An exposed stretch of protein backbone poses a double problem for a binder: its amide groups need hydrogen-bond partners in register, while the side chains along it, whether greasy, polar or charged, each need suitable company. Here that stretch is a strand and the following loop of a bacterial (Fe-S)-binding protein, and its partner is a 67-residue minibinder.

Target sequence: MTHTLHRRGSRESLSCDYIVFTMSAKGFNEAGSGKKMKEFLDILLKYRPVNYGDMVTGNGYVKPREEIYNQIGDTSIVHGVFTDPKIVSDVLKELKAADLGTSVVVTGIHEDTEKCCRESSLEKHTVEHSLGIFGRLKRLPAEEILQLTTMCGHGMVPVNLVEKVVADIKRKKKTYREAALDLTRPCHCGVYNPVRAERLLRRLVPLMVLDGCG

Starting binder: QKFVNAKVYLLDDDSEEYLFELLRRAVEKARRLAKRYGYKPSDLILRVEVETSSGKTFFIRGRIKEQ

Predicted structure:
Amino acid sequence: MTHTLHRRGSRESLSCDYIVFTMSAKGFNEAGSGKKMKEFLDILLKYRPVNYGDMVTGNGYVKPREEIYNQIGDTSIVHGVFTDPKIVSDVLKELKAADLGTSVVVTGIHEDTEKCCRESSLEKHTVEHSLGIFGRLKRLPAEEILQLTTMCGHGMVPVNLVEKVVADIKRKKKTYREAALDLTRPCHCGVYNPVRAERLLRRLVPLMVLDGCG
Amino acid sequence: QKFVNAKVYLLDDDSEEYLFELLRRAVEKARRLAKRYGYKPSDLILRVEVETSSGKTFFIRGRIKEQ
């Protein structure tokens, strides 16, 4: 599962962008895991994530919290997004203590996720690294746009949507926060970081030229 | 287990030689990453997702040899 792996940005830009999620181990513990997935969400919400969601049901910016919670089931993949790795460390400590028996995945700057695992005394089973992108790179959008689109690993935040929200800001139809939320809502599983998105938009909008109606 | 993942963009008519050069660059980057984090290169599993200009995708997987 790599939907959070290829998020683009500088170390500074990524330093506020951490995802904690869980999924059942296929085969044996998937049946009946829905109760544990609900408990997982309860733990995440205690720490006030900037976004959360279930891949099956949706995210908290689109659906009421109670609807998401009540629809969590055995095939759910529950996510929380955090801006502070110290908070992530506390979340992991509580998840370890709860010992839910489901996989816990942490995405973020490698050095910070290593520190979170050490501080929570969690042992890693799998480590995944991104080597980046190779080949015909001129066909890709600008890096500033890529930082916004890659916060959704399922492609629900396309370039055209980023360009639309930038135009909305320039035309004073929307605030930076409102535009960040327009990018967040389509990312169904709840892994999009609206706080990081707002920061990125504040840097992108002055730099971006949108004429050409592309 | 330690996975290193690369994404590659090609044109439909790019040569195999070009792809092999990109794979070589990905392996070199994986070796530098291994050195940075203290990994043994042979413990890495390389996964490469290739997407062509017509939207075709395919995957290349392999291990990285010790030198």

All structures and changes in binding described here come from computation, not experiment. Residues numbered above 100 belong to the target; the rest are the binder's unless stated otherwise.

At the start, the binder's first strand pairs with the target backbone from His125 to Arg136. Its first helix lies alongside, covering His129, Leu131 and Phe134, while salt bridges join Asp14 to Arg136, Arg36 to Glu111 and Arg47 to Glu128. Each mutant is made from, and compared with, the best design so far, called the incumbent.

## Mutant 1

K2Q/A26Q/L33F/L46R ranks far lower than the starting design. Originally, helix residues Ala26 and Leu33 rest against Phe134 and His129, while Lys2 and Leu46 only graze the target. The mutant cannot be placed reliably, so its contacts are unknown. Crowding under the helix, or a new charge near Leu131, may be responsible.

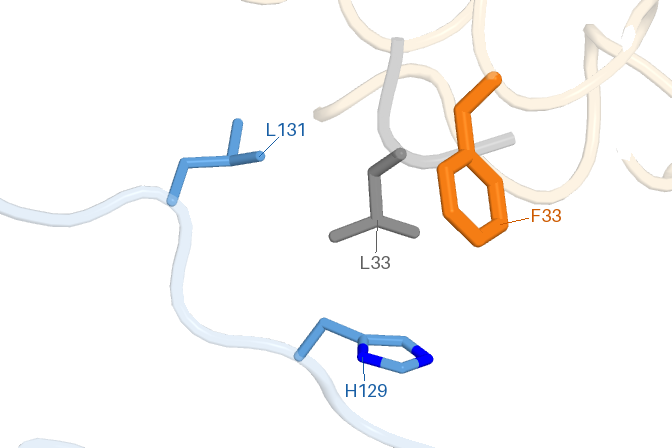
L33F laid onto the starting pose near target His129 and Leu131, with the old side chain gray, the new one orange and target residues blue. Each close-up shows one of several predicted models, with close polar atoms joined by dashes; some don't hold up in repeat predictions, and the text doesn't count them.

## Mutant 2

F3Y/A26V/R32K/Y39F is a far poorer predicted binder. Tyr3 and Val26 keep their predecessors' partners, and position 32 has no lasting contact either way. Without its hydroxyl, however, loop residue 39 loses its hydrogen bond and most of its packing with His129. Asn5 also stops bonding to Glu128. These polar losses are plausible causes, though no swap is isolated.

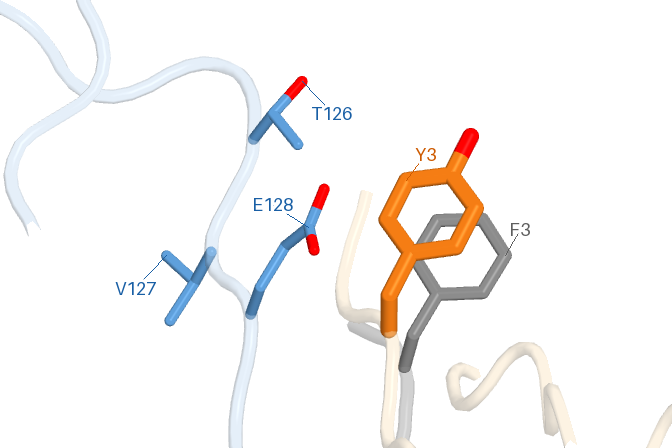
F3Y beside target Thr126, Val127 and Glu128.

## Mutant 3

Q1P/L11Y/R25E/K29R is predicted to bind better and becomes the incumbent. In the loop, Tyr11 lies against Arg139 as well as Arg136. On the helix, Arg29 keeps lysine's bond to the Leu131 backbone, adds the Ile133 backbone and shifts its packing from Leu131 to Phe134, which Glu25 still touches. Pro1 gives up pairing with His125, but Val8 gains Phe134, and Tyr9 and Leu10 reach Arg139. A fuller grip on the target loop probably explains the gain, which belongs to the swaps jointly.

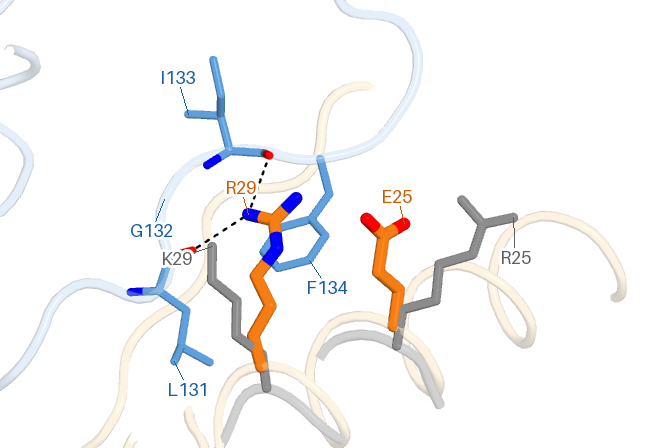
K29R and R25E along the target loop from Leu131 to Phe134.

## Mutant 4

With K2I/A26L/R29L/Y37M, the design is predicted to bind far more weakly. Leu29 cannot supply arginine's hydrogen bonds to the target backbone, and Met37 retains His129 but loses His110 and the bond to Glu111. Ile2 remains marginal. Leu26 still meets Phe134, yet Val8 and Glu25 leave that ring and Ala6 leaves Leu131, suggesting that added bulk disturbs the fit.

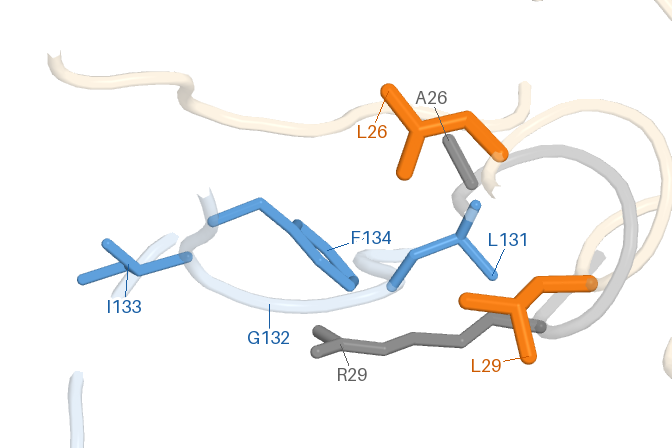
R29L and A26L with target Leu131, Gly132, Ile133 and Phe134.

## Mutant 5

Y9F/Y18E/E25D/Y39H ranks lower. On the first strand, Phe9 keeps the backbone pairing and Ile133 but lets go of Arg139 and Leu140. His39 bonds to His129 without tyrosine's packing, and Asp25 stays against Phe134. Leu10 and Tyr37 lose hydrogen bonds, and Ala26 parts from Phe134. A new salt bridge from Glu18 to Arg136, replacing aromatic packing, apparently cannot offset all this.

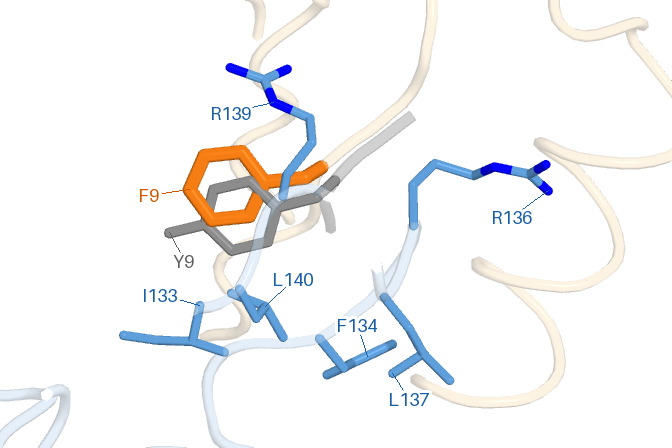
Y9F among target Ile133, Phe134, Arg136, Arg139 and Leu140.

## Mutant 6

The single swap T52L gives a poorer predicted binder. Thr52, on the second strand, only brushes Arg139, whereas Leu52 bonds to it through the backbone. Elsewhere Leu22 gains Phe134 and Arg29 gains Leu131, while Ala26 slips off Phe134. The contacts do not clearly explain the decline.

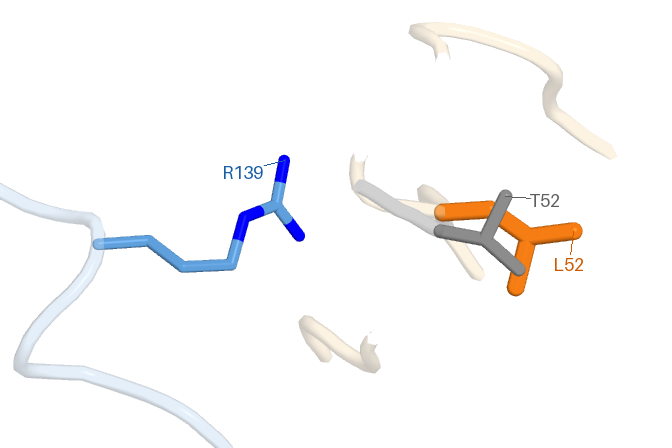
T52L next to target Arg139.

## Mutant 7

P1M/F3Y/Y39F/Q67R is predicted to bind far worse. Met1 and Tyr3 preserve the strand contacts, and the terminal residue 67 remains unengaged. Phe39 again forfeits the hydrogen bond and close packing with His129. This points toward the Tyr39 hydroxyl, but F3Y accompanies Y39F here as in mutant 2, so their effects cannot be separated.

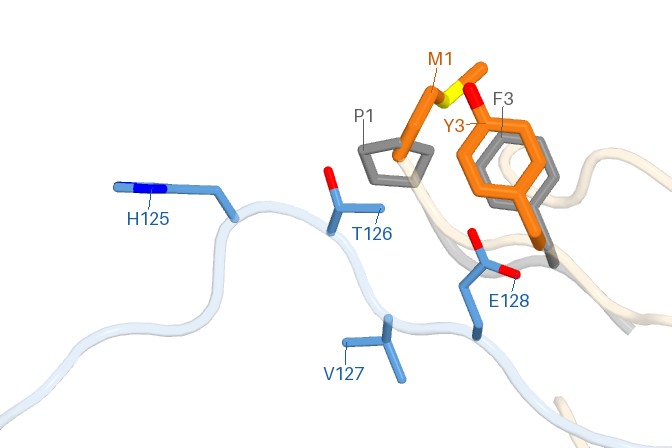
F3Y and P1M opposite target residues His125 to Glu128.

## Mutant 8

N5Y/L10E/L22T/A26Y ranks far below the incumbent. Asn5 uses its side-chain amide to bond with Glu128 and the His129 backbone; Tyr5 instead leans on the target's Thr2, Leu5 and Glu128. Glu10 loses the backbone bond to Arg139, and the Asp14 salt bridge to Arg136 breaks. Thr22 moves from Gly135 to Phe134, while Tyr26 spreads onto Leu131 as Ala6 leaves it. The added aromatic surface seems a poor exchange for directional bonds.

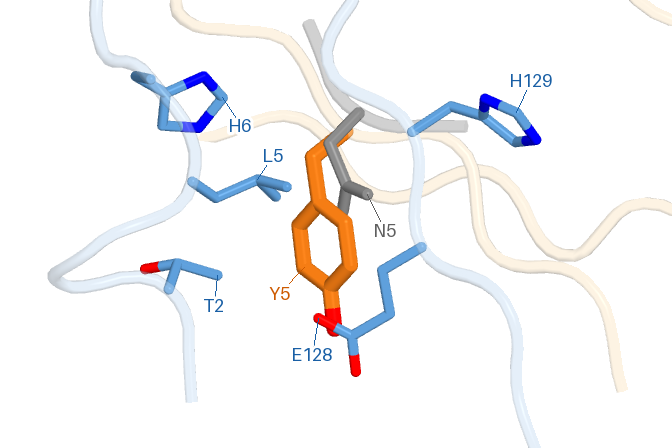
N5Y near the target's Thr2, Leu5, His6, Glu128 and His129.

## Mutant 9

L22V is predicted to bind more tightly and is carried forward in the new incumbent. Leu22 touches Gly135, while the shorter, beta-branched valine contacts both Gly135 and Phe134. Arg29 picks up packing with Leu131, although Val8 loses Phe134. The helix probably seats more snugly on the loop. Mutant 6 makes similar gains, but here Ala26 also stays against the ring.

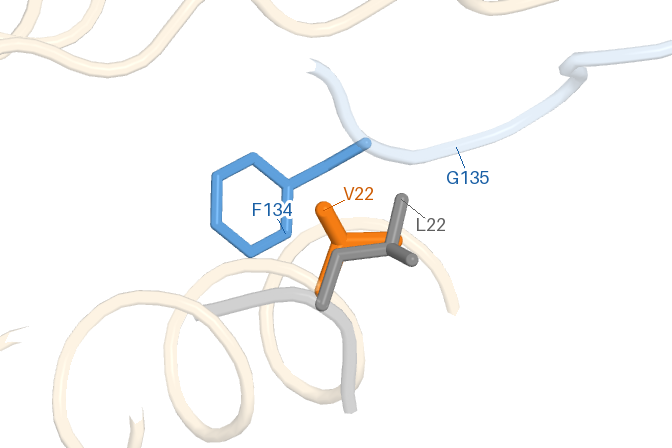
L22V facing target Phe134 and Gly135.

## Mutant 10

P1M ranks about level with the incumbent, so Pro1 stays. Methionine restores the backbone hydrogen bond to His125 and keeps the pairing with Val127. Strand ends often fray, which may be why extending the pairing here counts for little.

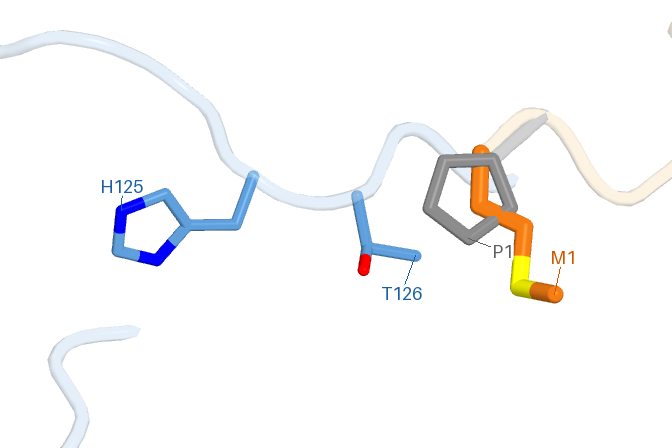
P1M beside target His125 and Thr126.

## Mutant 11

After E28R, predicted binding is essentially unchanged, and the swap is not kept. Neither glutamate nor arginine makes a lasting target contact from this helix position, so the reversed charge presumably faces solvent.

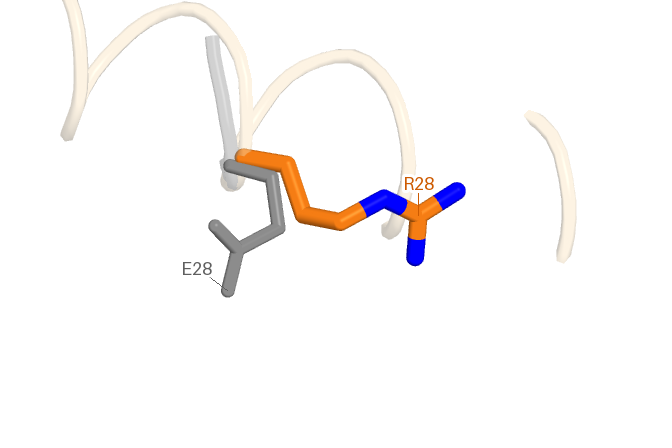
E28R, with no target residue near enough to be drawn.

## Mutant 12

K7L/L10S/E25V/E51D is a much poorer predicted binder. In the incumbent, Lys7 pairs with the backbone of Gly132 and Phe134, Leu10 and Glu51 make backbone bonds to Arg139, and Glu25 touches Phe134. No dependable arrangement emerges for the mutant. Serine and aspartate are weak strand formers and valine a modest helix former, so the fold itself may suffer.

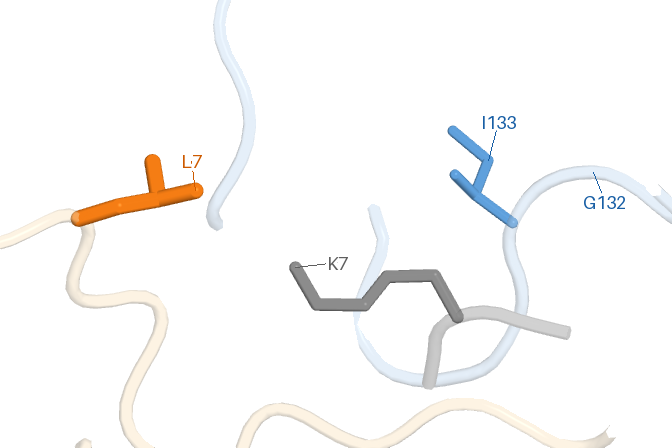
K7L superimposed on the incumbent's pose near target Gly132 and Ile133.

## Mutant 13

E25Q is predicted to bind about as well as the incumbent, which keeps Glu25. Glutamine rests on Phe134 just as glutamate does. Since the two are similar in shape, the negative charge appears dispensable at this helix position.

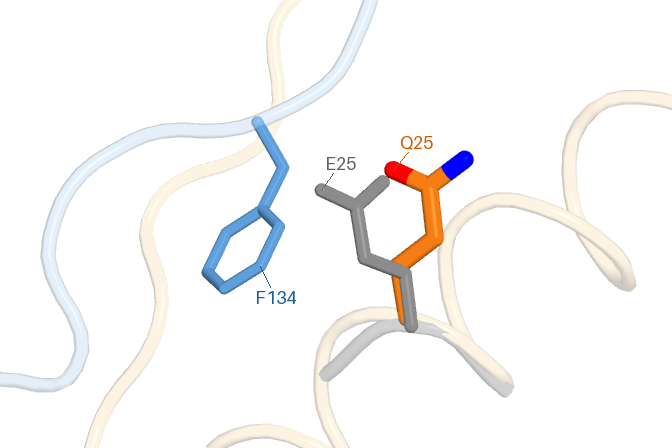
E25Q against target Phe134.

## Mutant 14

N5F/E25M/R29L/Y37S is predicted to bind much more weakly. Phe5 and Leu29 offer packing but none of the side-chain hydrogen bonds of asparagine and arginine. Ser37 no longer reaches His110, Glu111 or His129, and Met25 scarcely meets Phe134. The Arg47 salt bridge to Glu128 also disappears, as does Pro1's pairing with Val127. Stripping several polar anchors at once is the likely cause.

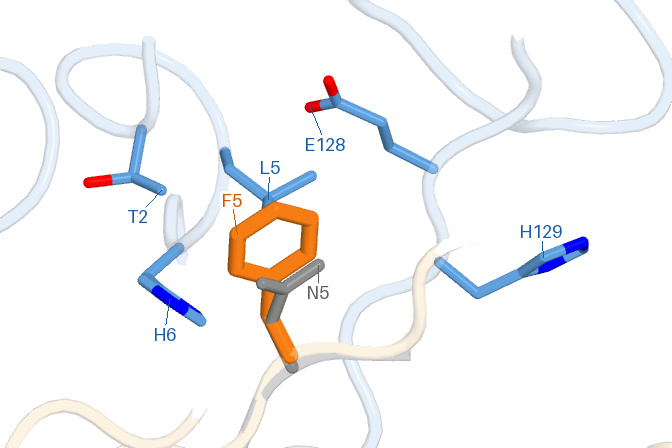
N5F surrounded by the target's Thr2, Leu5, His6, Glu128 and His129.

## Mutant 15

The combination F3L/K7L/Y39A/R47A ranks far lower. Leu3 keeps Glu128 but loses Thr126, and the alanines abandon His129 and the Glu128 salt bridge, respectively. Pro1 and the Asn5 side chain lose bonds to the target backbone. Leu7 adds packing with the target's His6 and Ile133, and Tyr37 now bonds to His129, but these gains seem too small to make up for a looser hold on the target strand.

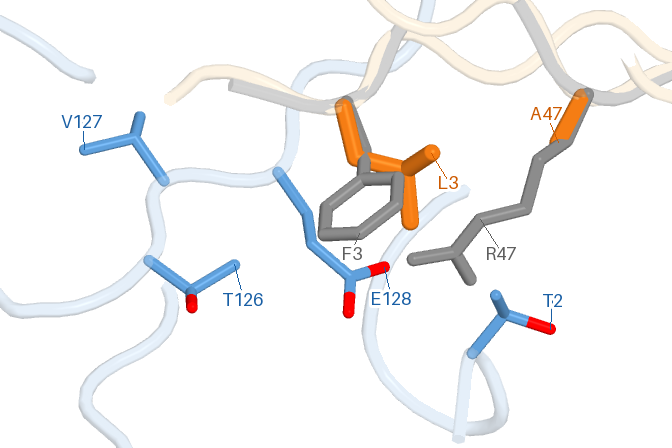
F3L and R47A with the target's Thr2, Thr126, Val127 and Glu128.

## Mutant 16

Y11D is neither a better nor a poorer predicted binder, and Tyr11 remains. Tyrosine lies against Arg136 and Arg139; aspartate keeps only Arg136 but forms a salt bridge with it, while Ser53 takes up contact with Arg139. Ring packing and charge pairing look like comparable ways to meet this basic patch.

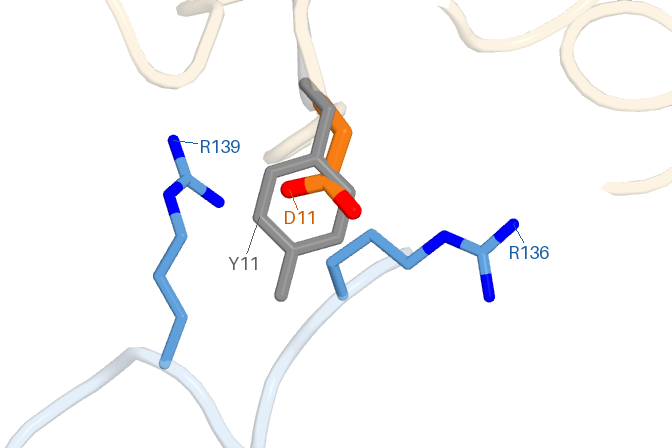
Y11D near target Arg136 and Arg139.

## Mutant 17

With L46P the design ranks about the same, and the incumbent stands. The slight contact between Leu46 and Leu131 vanishes, while Tyr37 gains packing with Glu111. Proline usually disrupts strands, so its tolerance in the second strand suggests that this position asks little of its backbone amide and contributes little to the interface.

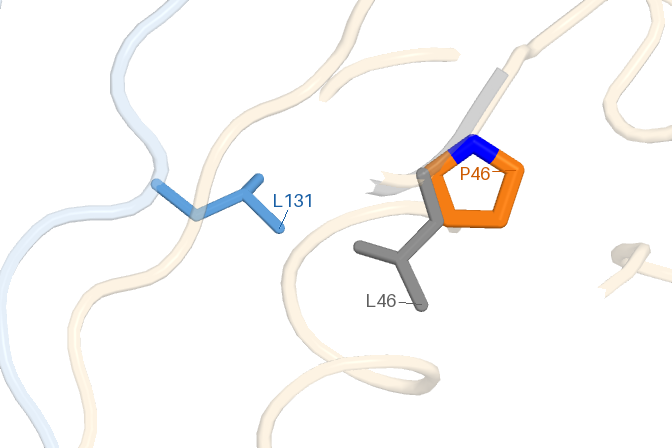
L46P near target Leu131.

## The final design and its site

The best design is mutant 9, which carries Q1P/L11Y/L22V/R25E/K29R. It is predicted to bind far better than the starting binder, with a confidently modelled interface.

Final sequence: PKFVNAKVYLYDDDSEEYLFEVLREAVERARRLAKRYGYKPSDLILRVEVETSSGKTFFIRGRIKEQ

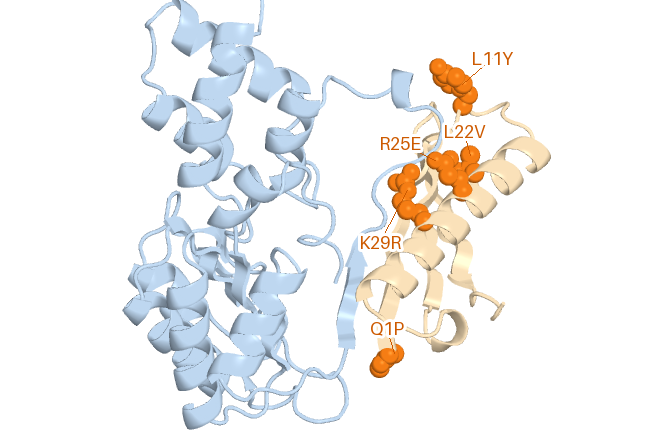
The whole final complex, with the target pale blue, the binder pale orange and side chains that differ from the start as orange spheres.

The predictions favor a binder strand paired with the target backbone from Val127 to Arg136, bearing phenylalanine at position 3, a small hydrogen-bonding amide at 5 and tyrosine at 9. Over Leu131, Phe134 and Gly135 they favor compact nonpolar residues, namely Ala6, Val22, Ala26 and Ala30, with Arg29 bonding to the loop backbone. Only Val22 has its benefit isolated; the other preferences are inferred from grouped swaps or retained contacts.

Around this core, the favored designs keep Tyr37 bonded to Glu111, Tyr39 bonded to His129 and Arg47 paired with Glu128. Position 11 accepts either tyrosine or aspartate beside Arg136, and positions 1, 25, 28 and 46 tolerate the single swaps tried. Every mutant that enlarges Ala26, or removes the side-chain hydrogen bonding at 5, 29, 37 or 39, ranks far lower, always in company with other swaps. The predictions therefore argue against adding bulk over Phe134, and against trading well-placed polar groups for more hydrophobic surface.